Nanobody design against an Alphaproteobacteria toxin

The target is a toxin from Alphaproteobacteria, possibly a single domain of it: MPPRKGYTLRPAARRDMENIWLYSFETWSLQKADDYLRQLQNAFSALANGTKMGRDLRAVRSGYFSSTCNSHCIFYRKTAAGIVIVRILHQRMDPTRHL

The starting nanobody, numbered sequentially rather than by an antibody scheme, is: EVQLVESGGGLVQPGGSLRLSCAASGFDITNAFSSWVRQAPGKGLEWIGRIFFSGTIKYNPSLKSLVTISRDNSKNTLYLQMNSLRAEDTATYYCATEIFDDGVFGGMEYWGQGTTVTVSS

Here is the predicted structure of the unmutated complex.
């Protein structure tokens, strides 16, 4: 059977996830932070298995894709096993300064 | 085949200390957010704290002075140190984790079966 498509997070994206949760917890609540975390996880899985499509970012950086989740943009690359999440940036941040 | 197994619970006197362990298997605990949660008899779940990828820890403010969370990556084990225990700390203590490892979809939430702490004179 072919391997299931999945996702991994680069170190910077791991820090992004951590910071998003902490900000959400401090700003809203534990429940809101956990809900947002789960929305991001669901988006990662959907991008990995192809049920959600990202935008090709050739003009910004070759080989990169983006997808919006609430107030954040997920930046990723495709791999043979699925995707690798490179960054998760607030939608008002300039991706060219952070990729 | 993800498993979380808590241990270290038992009977302790007020003012005492306990260290609980949560041994993880089937995944690398550094690829997860891991939490301690407790449930007193007949009560709802109370979040104690969470340890993140970096080892950064966030505590429930009402419990911060009483508990310390730590992680031993080489043993794939999470710890909860509790001090100055009171009768109201009697509960079943669970570890829970959300995994971001390759091949585990959706960041599935996994729970251990819990370990019971009874604080009684």
């Amino acid at each position: 059977m072919p391997p299931r498509k999945g996702y991994t997070l680069r170190p910077a994206a791991r820090r992004d996830m951590e910071n998003i949760w902490l900000y959400s917890f401090e700003t809203w609540s534990l429940q809101k932070a956990d809900d947002y975390l789960r929305q991001l996880q669901n988006a990662f899985s959907a991008l990995a298995n192809g049920t959600k499509m990202g935008r090709d970012l050739r003009a910004v950086r070759s080989g990169y894709f983006s997808s919006t989740c609430n107030s954040h943009c997920i930046f990723y690359r495709k791999t043979a096993a699925g995707i690798v999440i490179v960054r998760i940036l607030h939608q008002r941040m300039d991706p060219t300064r952070h990729l | 085949e993800v498993q979380l197994v808590e241990s270290g619970g038992g009977l302790v006197q007020p003012g005492g200390s306990l260290r609980l362990s949560c041994a993880a298997s089937g995944f690398d605990i550094t690829n997860a957010f891991s939490s301690w949660v407790r449930q007193a008899p007949g009560k709802g779940l109370e979040w104690i704290g969470r340890i993140f990828f970096s080892g950064t820890i966030k505590y429930n403010p009402s419990l911060k002075s009483l508990v310390t969370i730590s992680r031993d990556n080489s043993k794939n084990t999470l710890y909860l140190q509790m001090n100055s225990l009171r009768a109201e700390d009697t509960a079943t203590y669970y570890c829970a984790t959300e995994i971001f490892d390759d091949g585990v979809f959706g960041g599935m939430e996994y729970w251990g079966q819990g370990t019971t702490v009874t604080v009684s004179s």

All structures and binding effects described here are computed, and none has been measured.

The first mutant combines S54N in CDR2 with D102H in CDR3, and it scores below the starting design, our initial reference. Binder S54 hydrogen-bonds to target E18 through both backbone and side chain. Asparagine keeps only the backbone bond, and binder T56 also loses its bond to E18, although binder F53 gains one. H102 trades packing against target T8 for a glancing contact with Y7. Either change could be responsible.

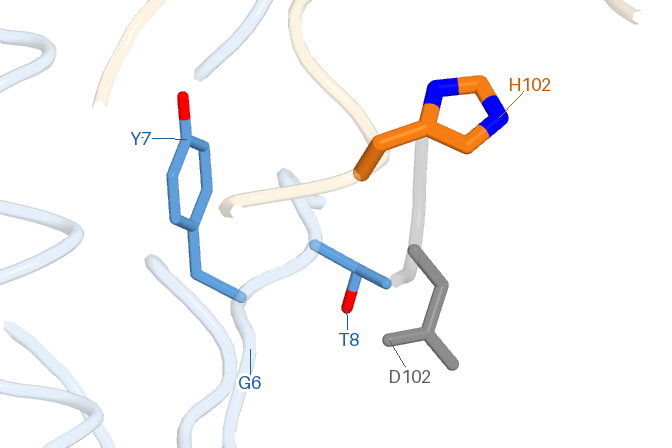
D102H is shown near target G6, Y7 and T8, with the old side chain gray, the new one orange and the target residues blue. Each close-up shows one of several predicted models, with close polar atoms joined by dashes; the discussion ignores those that don't recur across predictions.

F52L, in CDR2, is expected to enhance affinity and becomes the reference. Leucine covers the same target residues as phenylalanine: E18, W21 and L22. Its neighbor F53 gains contacts with target L9 and E18, while binder W47 leaves target W21 and binder T56 loses its hydrogen bond. The smaller hydrophobic side chain may let the loop settle better against the target helix.

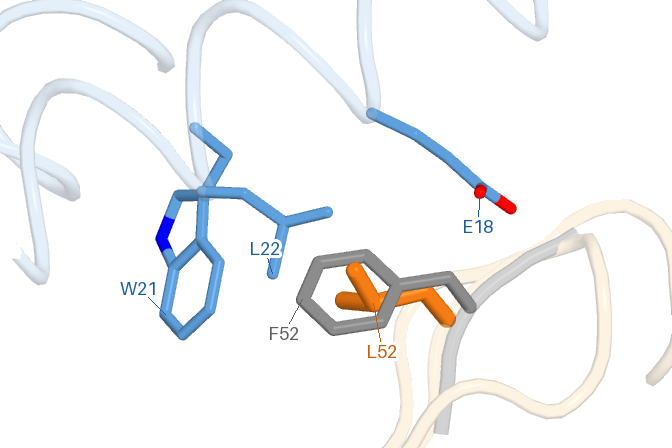
F52L is shown beside target E18, W21 and L22.

Pairing S54G in CDR2 with F100A in CDR3 is expected to reduce affinity. Glycine has no hydroxyl to offer target E18. Binder F100 lies against target L9, M17, L37 and Q41, whereas alanine reaches only M17, probably leaving a largely hydrophobic patch underfilled. The two losses cannot be separated here.

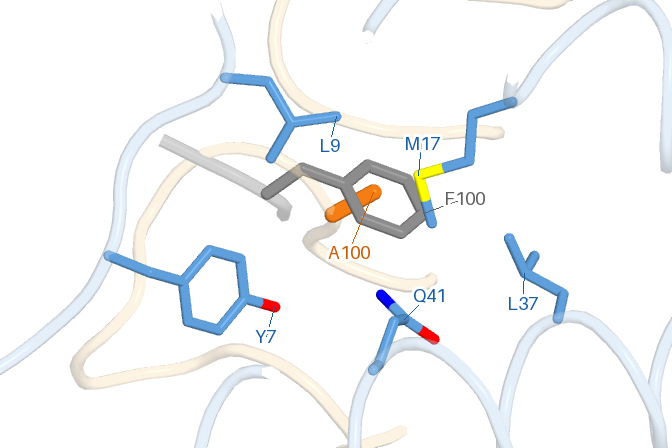
F100A is shown among target Y7, L9, M17, L37 and Q41.

With K58V in CDR2 and F100Y in CDR3, the mutant scores above the reference, and both changes are kept. Valine stays on target W21 and F25 but gives up lysine's contact with L22 and salt bridge to E26. Y100 retains target M17, L37 and Q41, loses L9 and adds a backbone hydrogen bond to Y7. Elsewhere, the backbone of binder I99 bonds to target Q41, and binder E109 regains a salt bridge to target R38. A better seated CDR3 could explain the gain.

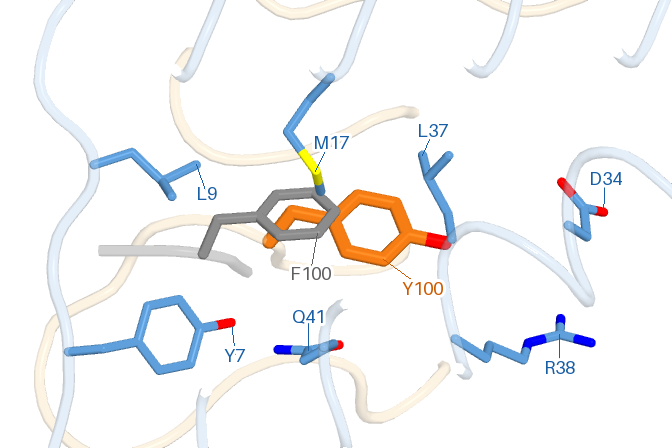
F100Y is shown with target residues including Y7, M17, L37 and Q41.

L52E and S54A in CDR2, together with E109D in CDR3, score far below the reference. No reliable bound structure emerges, so we can reason only from the old contacts. Glutamate would put a negative charge beside target E18 and the hydrophobic W21 and L22. Alanine would remove a hydrogen bond to E18, and the shorter aspartate might struggle to reach target R38.

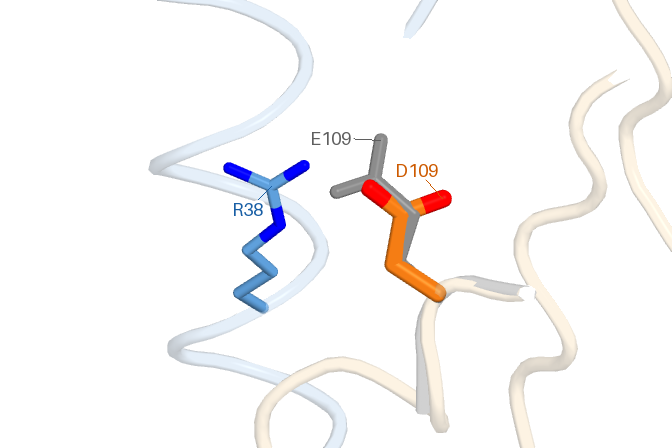
E109D is shown near target R38, with the mutant laid onto the reference pose.

A large reduction in affinity is expected from L52K and V58L in CDR2 plus E98Y in CDR3. This complex is also too uncertain to read. Tyrosine cannot keep the salt bridge from binder E98 to target R38, and L58 would add bulk against target W21 and F25. Both charges tried at binder position 52 accompany steep losses, which suggests a hydrophobic preference, though neither is tested alone.

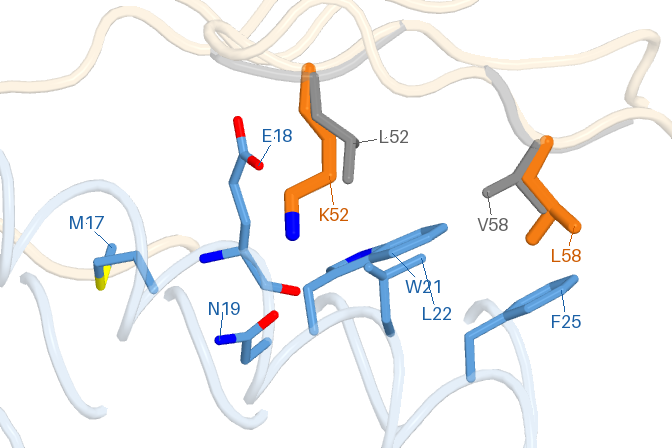
L52K and V58L are laid onto the reference pose near target E18, W21, L22 and F25.

The CDR3 reversion Y100F scores below the reference. Phenylalanine recovers the contact with target L9 and keeps M17, L37 and Q41, but the backbone hydrogen bond to target Y7 disappears. This single change shows that tyrosine itself is favored, perhaps because it positions the loop for that bond. Whether K58V also helps remains open.

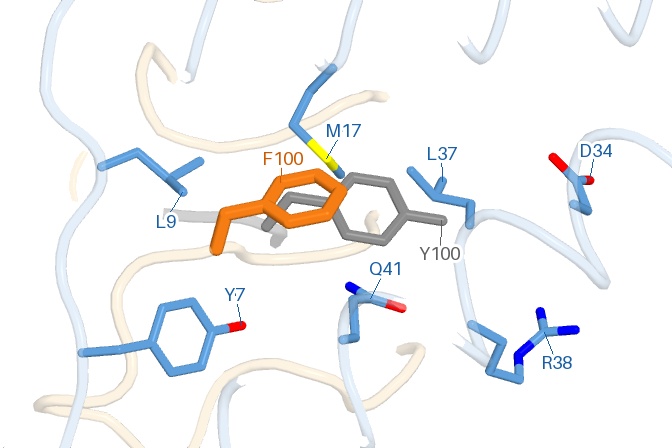
Y100F is shown with target residues including Y7, L9, M17 and L37.

F33Y in CDR1, R50Y in CDR2 and D101S in CDR3 are together expected to reduce affinity greatly. The mutant cannot be placed on the target with confidence. In the reference, binder F33 rests on target E18, W21 and L37, where an added hydroxyl may be hard to bury. Binder R50 and D101 form salt bridges with target D34 and R14, respectively, which their neutral replacements cannot preserve.

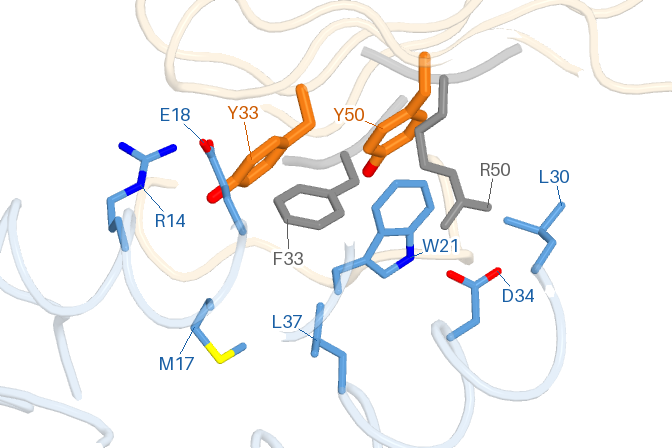
F33Y and R50Y are shown with target residues including E18, W21, D34 and L37.

The mutant carrying N31D in CDR1 and G107Y in CDR3 scores below the reference. Locally both look useful: D31 turns a hydrogen bond with target R14 into a salt bridge, and Y107 adds packing against target Q41 while keeping its backbone bond. However, binder E98 and E109 lose their salt bridges to target R38, and binder I99 loses its bond to Q41. The bulky tyrosine may displace the surrounding loop.

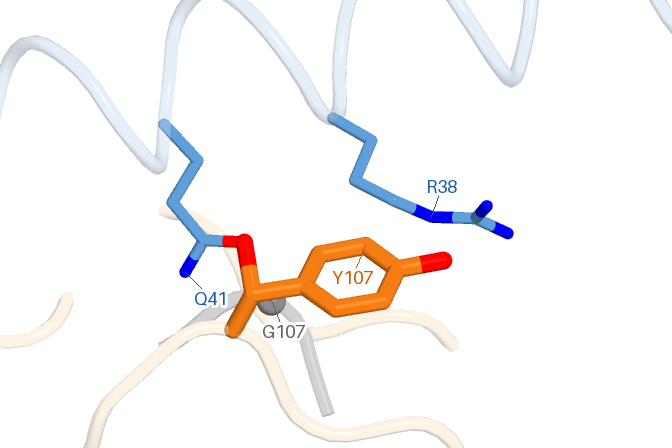
G107Y is shown beside target R38 and Q41.

Adding a hydroxyl in CDR2 through F53Y is expected to reduce affinity. Phenylalanine nestles among target L9, R14, M17 and E18, while the tyrosine ring meets only R14. The backbone bond to E18 survives, but binder T30 loses its bond to R14, and new contacts from binder T56 and D101 do not compensate. This site seems to suit a fully nonpolar ring.

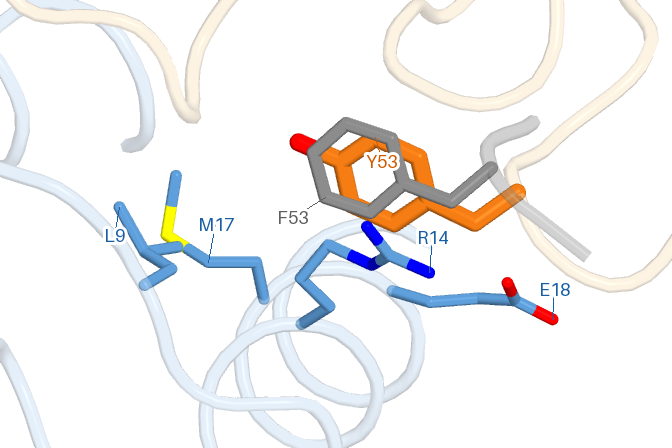
F53Y is shown among target L9, R14, M17 and E18.

N31E in CDR1 with G107P in CDR3 scores below the reference. Glutamate lies along target R14 and forms a salt bridge, yet binder T30 loses its bond to that arginine and binder F53 its packing against target E18. Proline, which has no backbone NH, gives up glycine's hydrogen bond to target Q41, while binder M108 gains contact there. Again, a salt bridge from position 31 is not enough to lift the mutant.

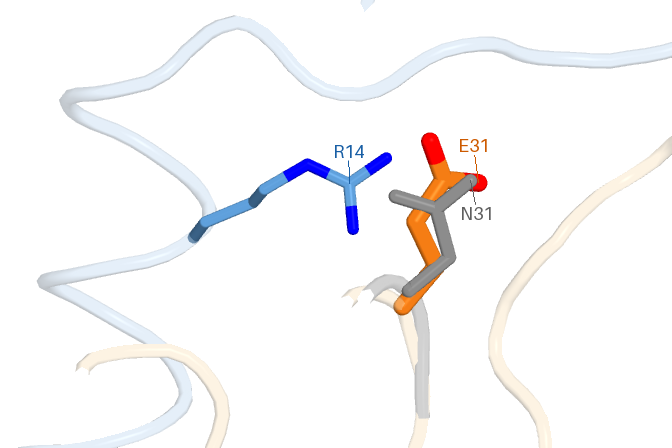
N31E is shown beside target R14.

Combining I57V in CDR2 with E98R and G107P in CDR3 is expected to enhance affinity, and all three enter the reference. Binder position 57 makes no lasting target contact before or after. P107 again loses the bond to target Q41 as M108 moves against it. R98 replaces a salt bridge to target R38 with packing against that residue and a hydrogen bond to Q41. Arginines can stack despite their like charges, so these contacts may outweigh the repulsion, but no single change can take the credit.

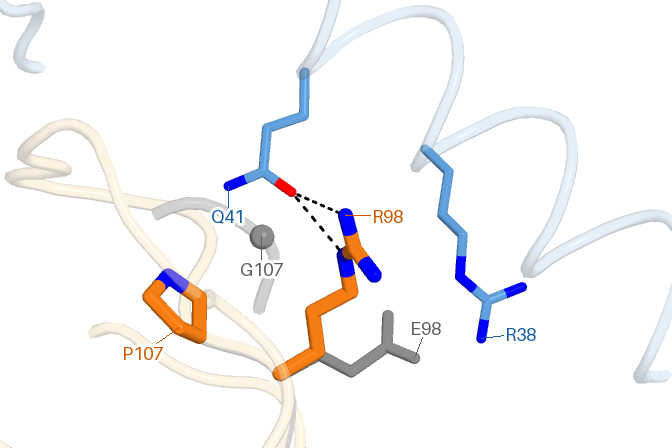
E98R and G107P are shown near target R38 and Q41.

Reduced affinity is expected from N31I in CDR1 with M108Q in CDR3. Isoleucine touches target R14 but cannot supply asparagine's hydrogen bond, and Q108 no longer rests on target Q41. Binder T30 loses its bond to R14, and binder F53 leaves target L9 and M17. Gains such as a salt bridge from binder R98 to target D34 appear insufficient to offset this.

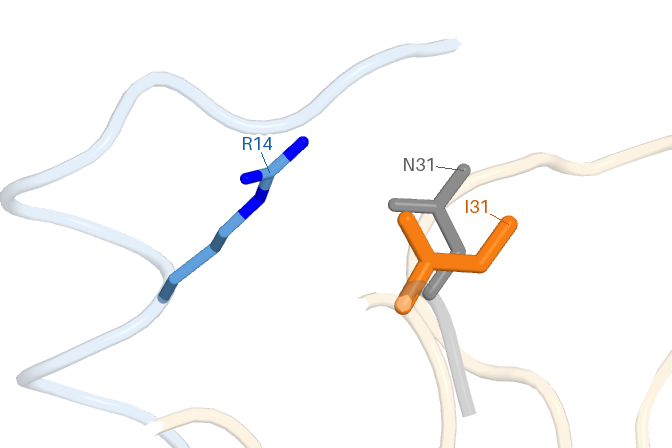
N31I is shown beside target R14.

F105K, in CDR3, scores below the reference. Phenylalanine lies against R4 and K5 in a target loop, whose long side chains offer nonpolar surface as well as charge. Lysine loses that packing and brings its positive charge near R4, both plausible costs. Binder R98 also shifts from target R38 and Q41 to D34.

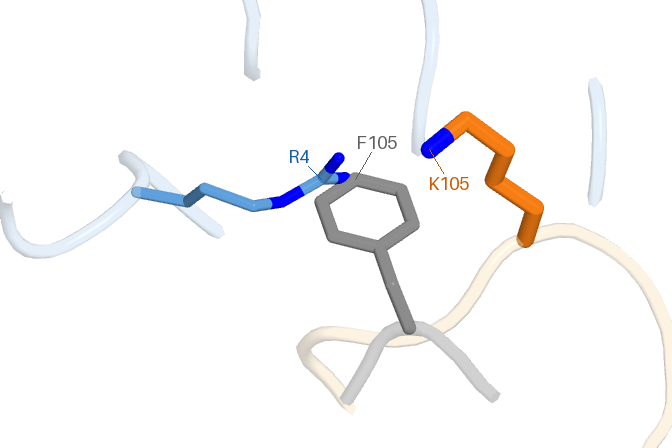
F105K is shown near target R4, with the reference binder laid onto the mutant's pose.

On its own, F53E in CDR2 is expected to reduce affinity sharply. Glutamate gains a salt bridge to target R14 but forfeits all the ring's packing against L9, R14, M17 and E18. Binder T30 and N31 also lose their hydrogen bonds to R14. Together with F53Y, this suggests that hydrophobic coverage matters more here than charge pairing.

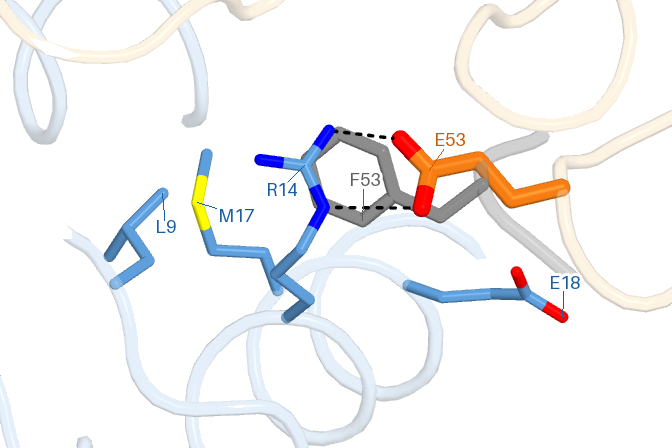
F53E is shown among target L9, R14, M17 and E18.

T30Q, in CDR1, scores about level with the reference and is not adopted. Both residues bond to target R14 through the backbone, which probably explains why the side chain makes little difference.

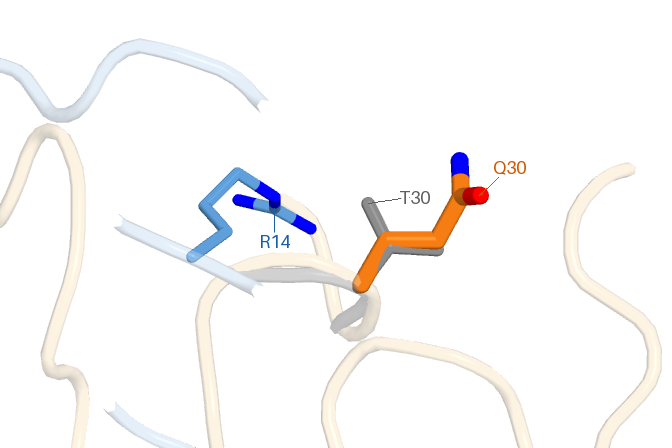
T30Q is shown beside target R14.

With R50L in CDR2 and I99Q and D101M in CDR3, the mutant scores far below the reference. L50 still touches target W21 but loses the salt bridge to D34. M101 exchanges aspartate's salt bridge to target R14, along with its packing and hydrogen bond to L9, for a backbone bond to Y7. Q99 keeps the backbone bond to target Q41, so the changes at 50 and 101 are the likelier causes.

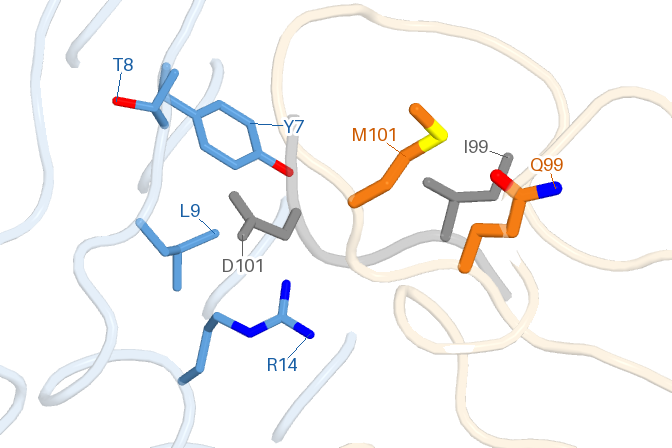
D101M and I99Q are shown with target Y7, T8, L9 and R14.

F33L in CDR1 plus F105W in CDR3 is expected to reduce affinity. Leucine keeps target W21 but no longer reaches E18 or L37, and tryptophan, despite its size, holds target R4 without K5. Binder F53 also withdraws from target L9 and M17. Poorer shape matching at either changed site could account for the result.

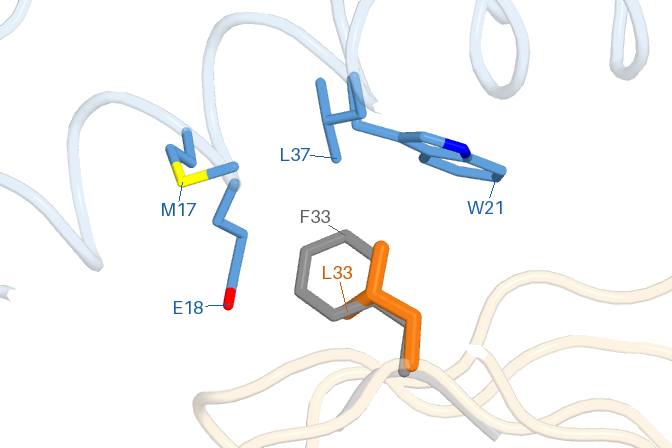
F33L is shown among target M17, E18, W21 and L37.

The CDR3 pair D101Y and F105M scores below the reference. Tyrosine leans on target T8 in place of aspartate's bonds to target R14 and the L9 backbone. Methionine retains target R4 but loses K5, and binder R98 loses its contacts with target R38 and Q41. The new packing apparently cannot replace these interactions.

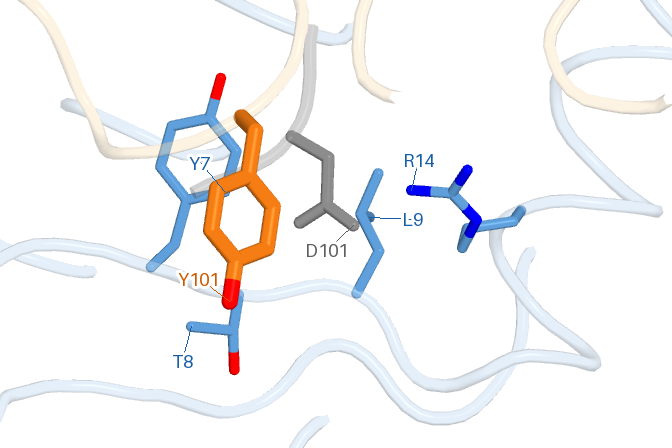
D101Y is shown near target Y7, T8, L9 and R14.

The best design carries F52L, I57V, K58V, E98R, F100Y and G107P, has a confidently predicted interface and scores far above the start. Its sequence is: EVQLVESGGGLVQPGGSLRLSCAASGFDITNAFSSWVRQAPGKGLEWIGRILFSGTVVYNPSLKSLVTISRDNSKNTLYLQMNSLRAEDTATYYCATRIYDDGVFGPMEYWGQGTTVTVSS

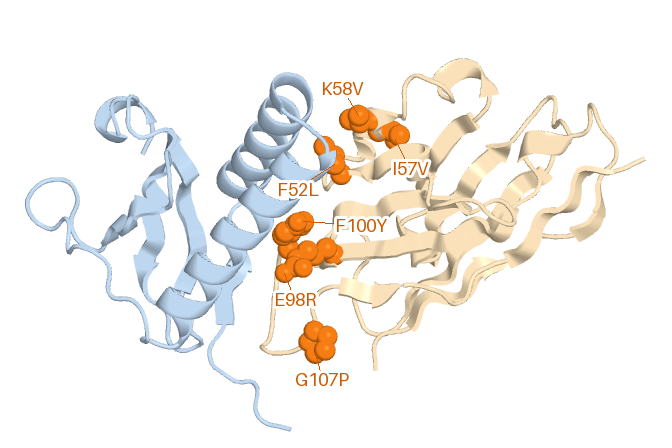
The whole final complex is shown with the target pale blue, the binder pale orange and the side chains that differ from the start as orange spheres.

For this target, the predictions favor a binder that covers the helical surface around target M17, W21, L22 and L37 with closely fitting hydrophobic side chains. Single changes give the firmest guidance: leucine over phenylalanine at binder position 52, phenylalanine over tyrosine or glutamate at 53, and tyrosine over phenylalanine at 100. At 105, facing the target's basic loop, phenylalanine is preferred to lysine.

Combined changes give more tentative support for keeping binder F33 and the polar anchors around this core: binder R50 with target D34, binder D101 and N31 with target R14, and binder S54 with target E18. Binder V57, R98 and P107 are favored as a set, while position 30 tolerates glutamine.

The predictions argue against charge at binder position 52, polar groups at 53, a positive charge at 105 and smaller side chains at 33 or 100, though the warnings for 33, 52 and 100 rest on combined changes. They also discourage adding a salt bridge at the expense of the packing and hydrogen bonds around it.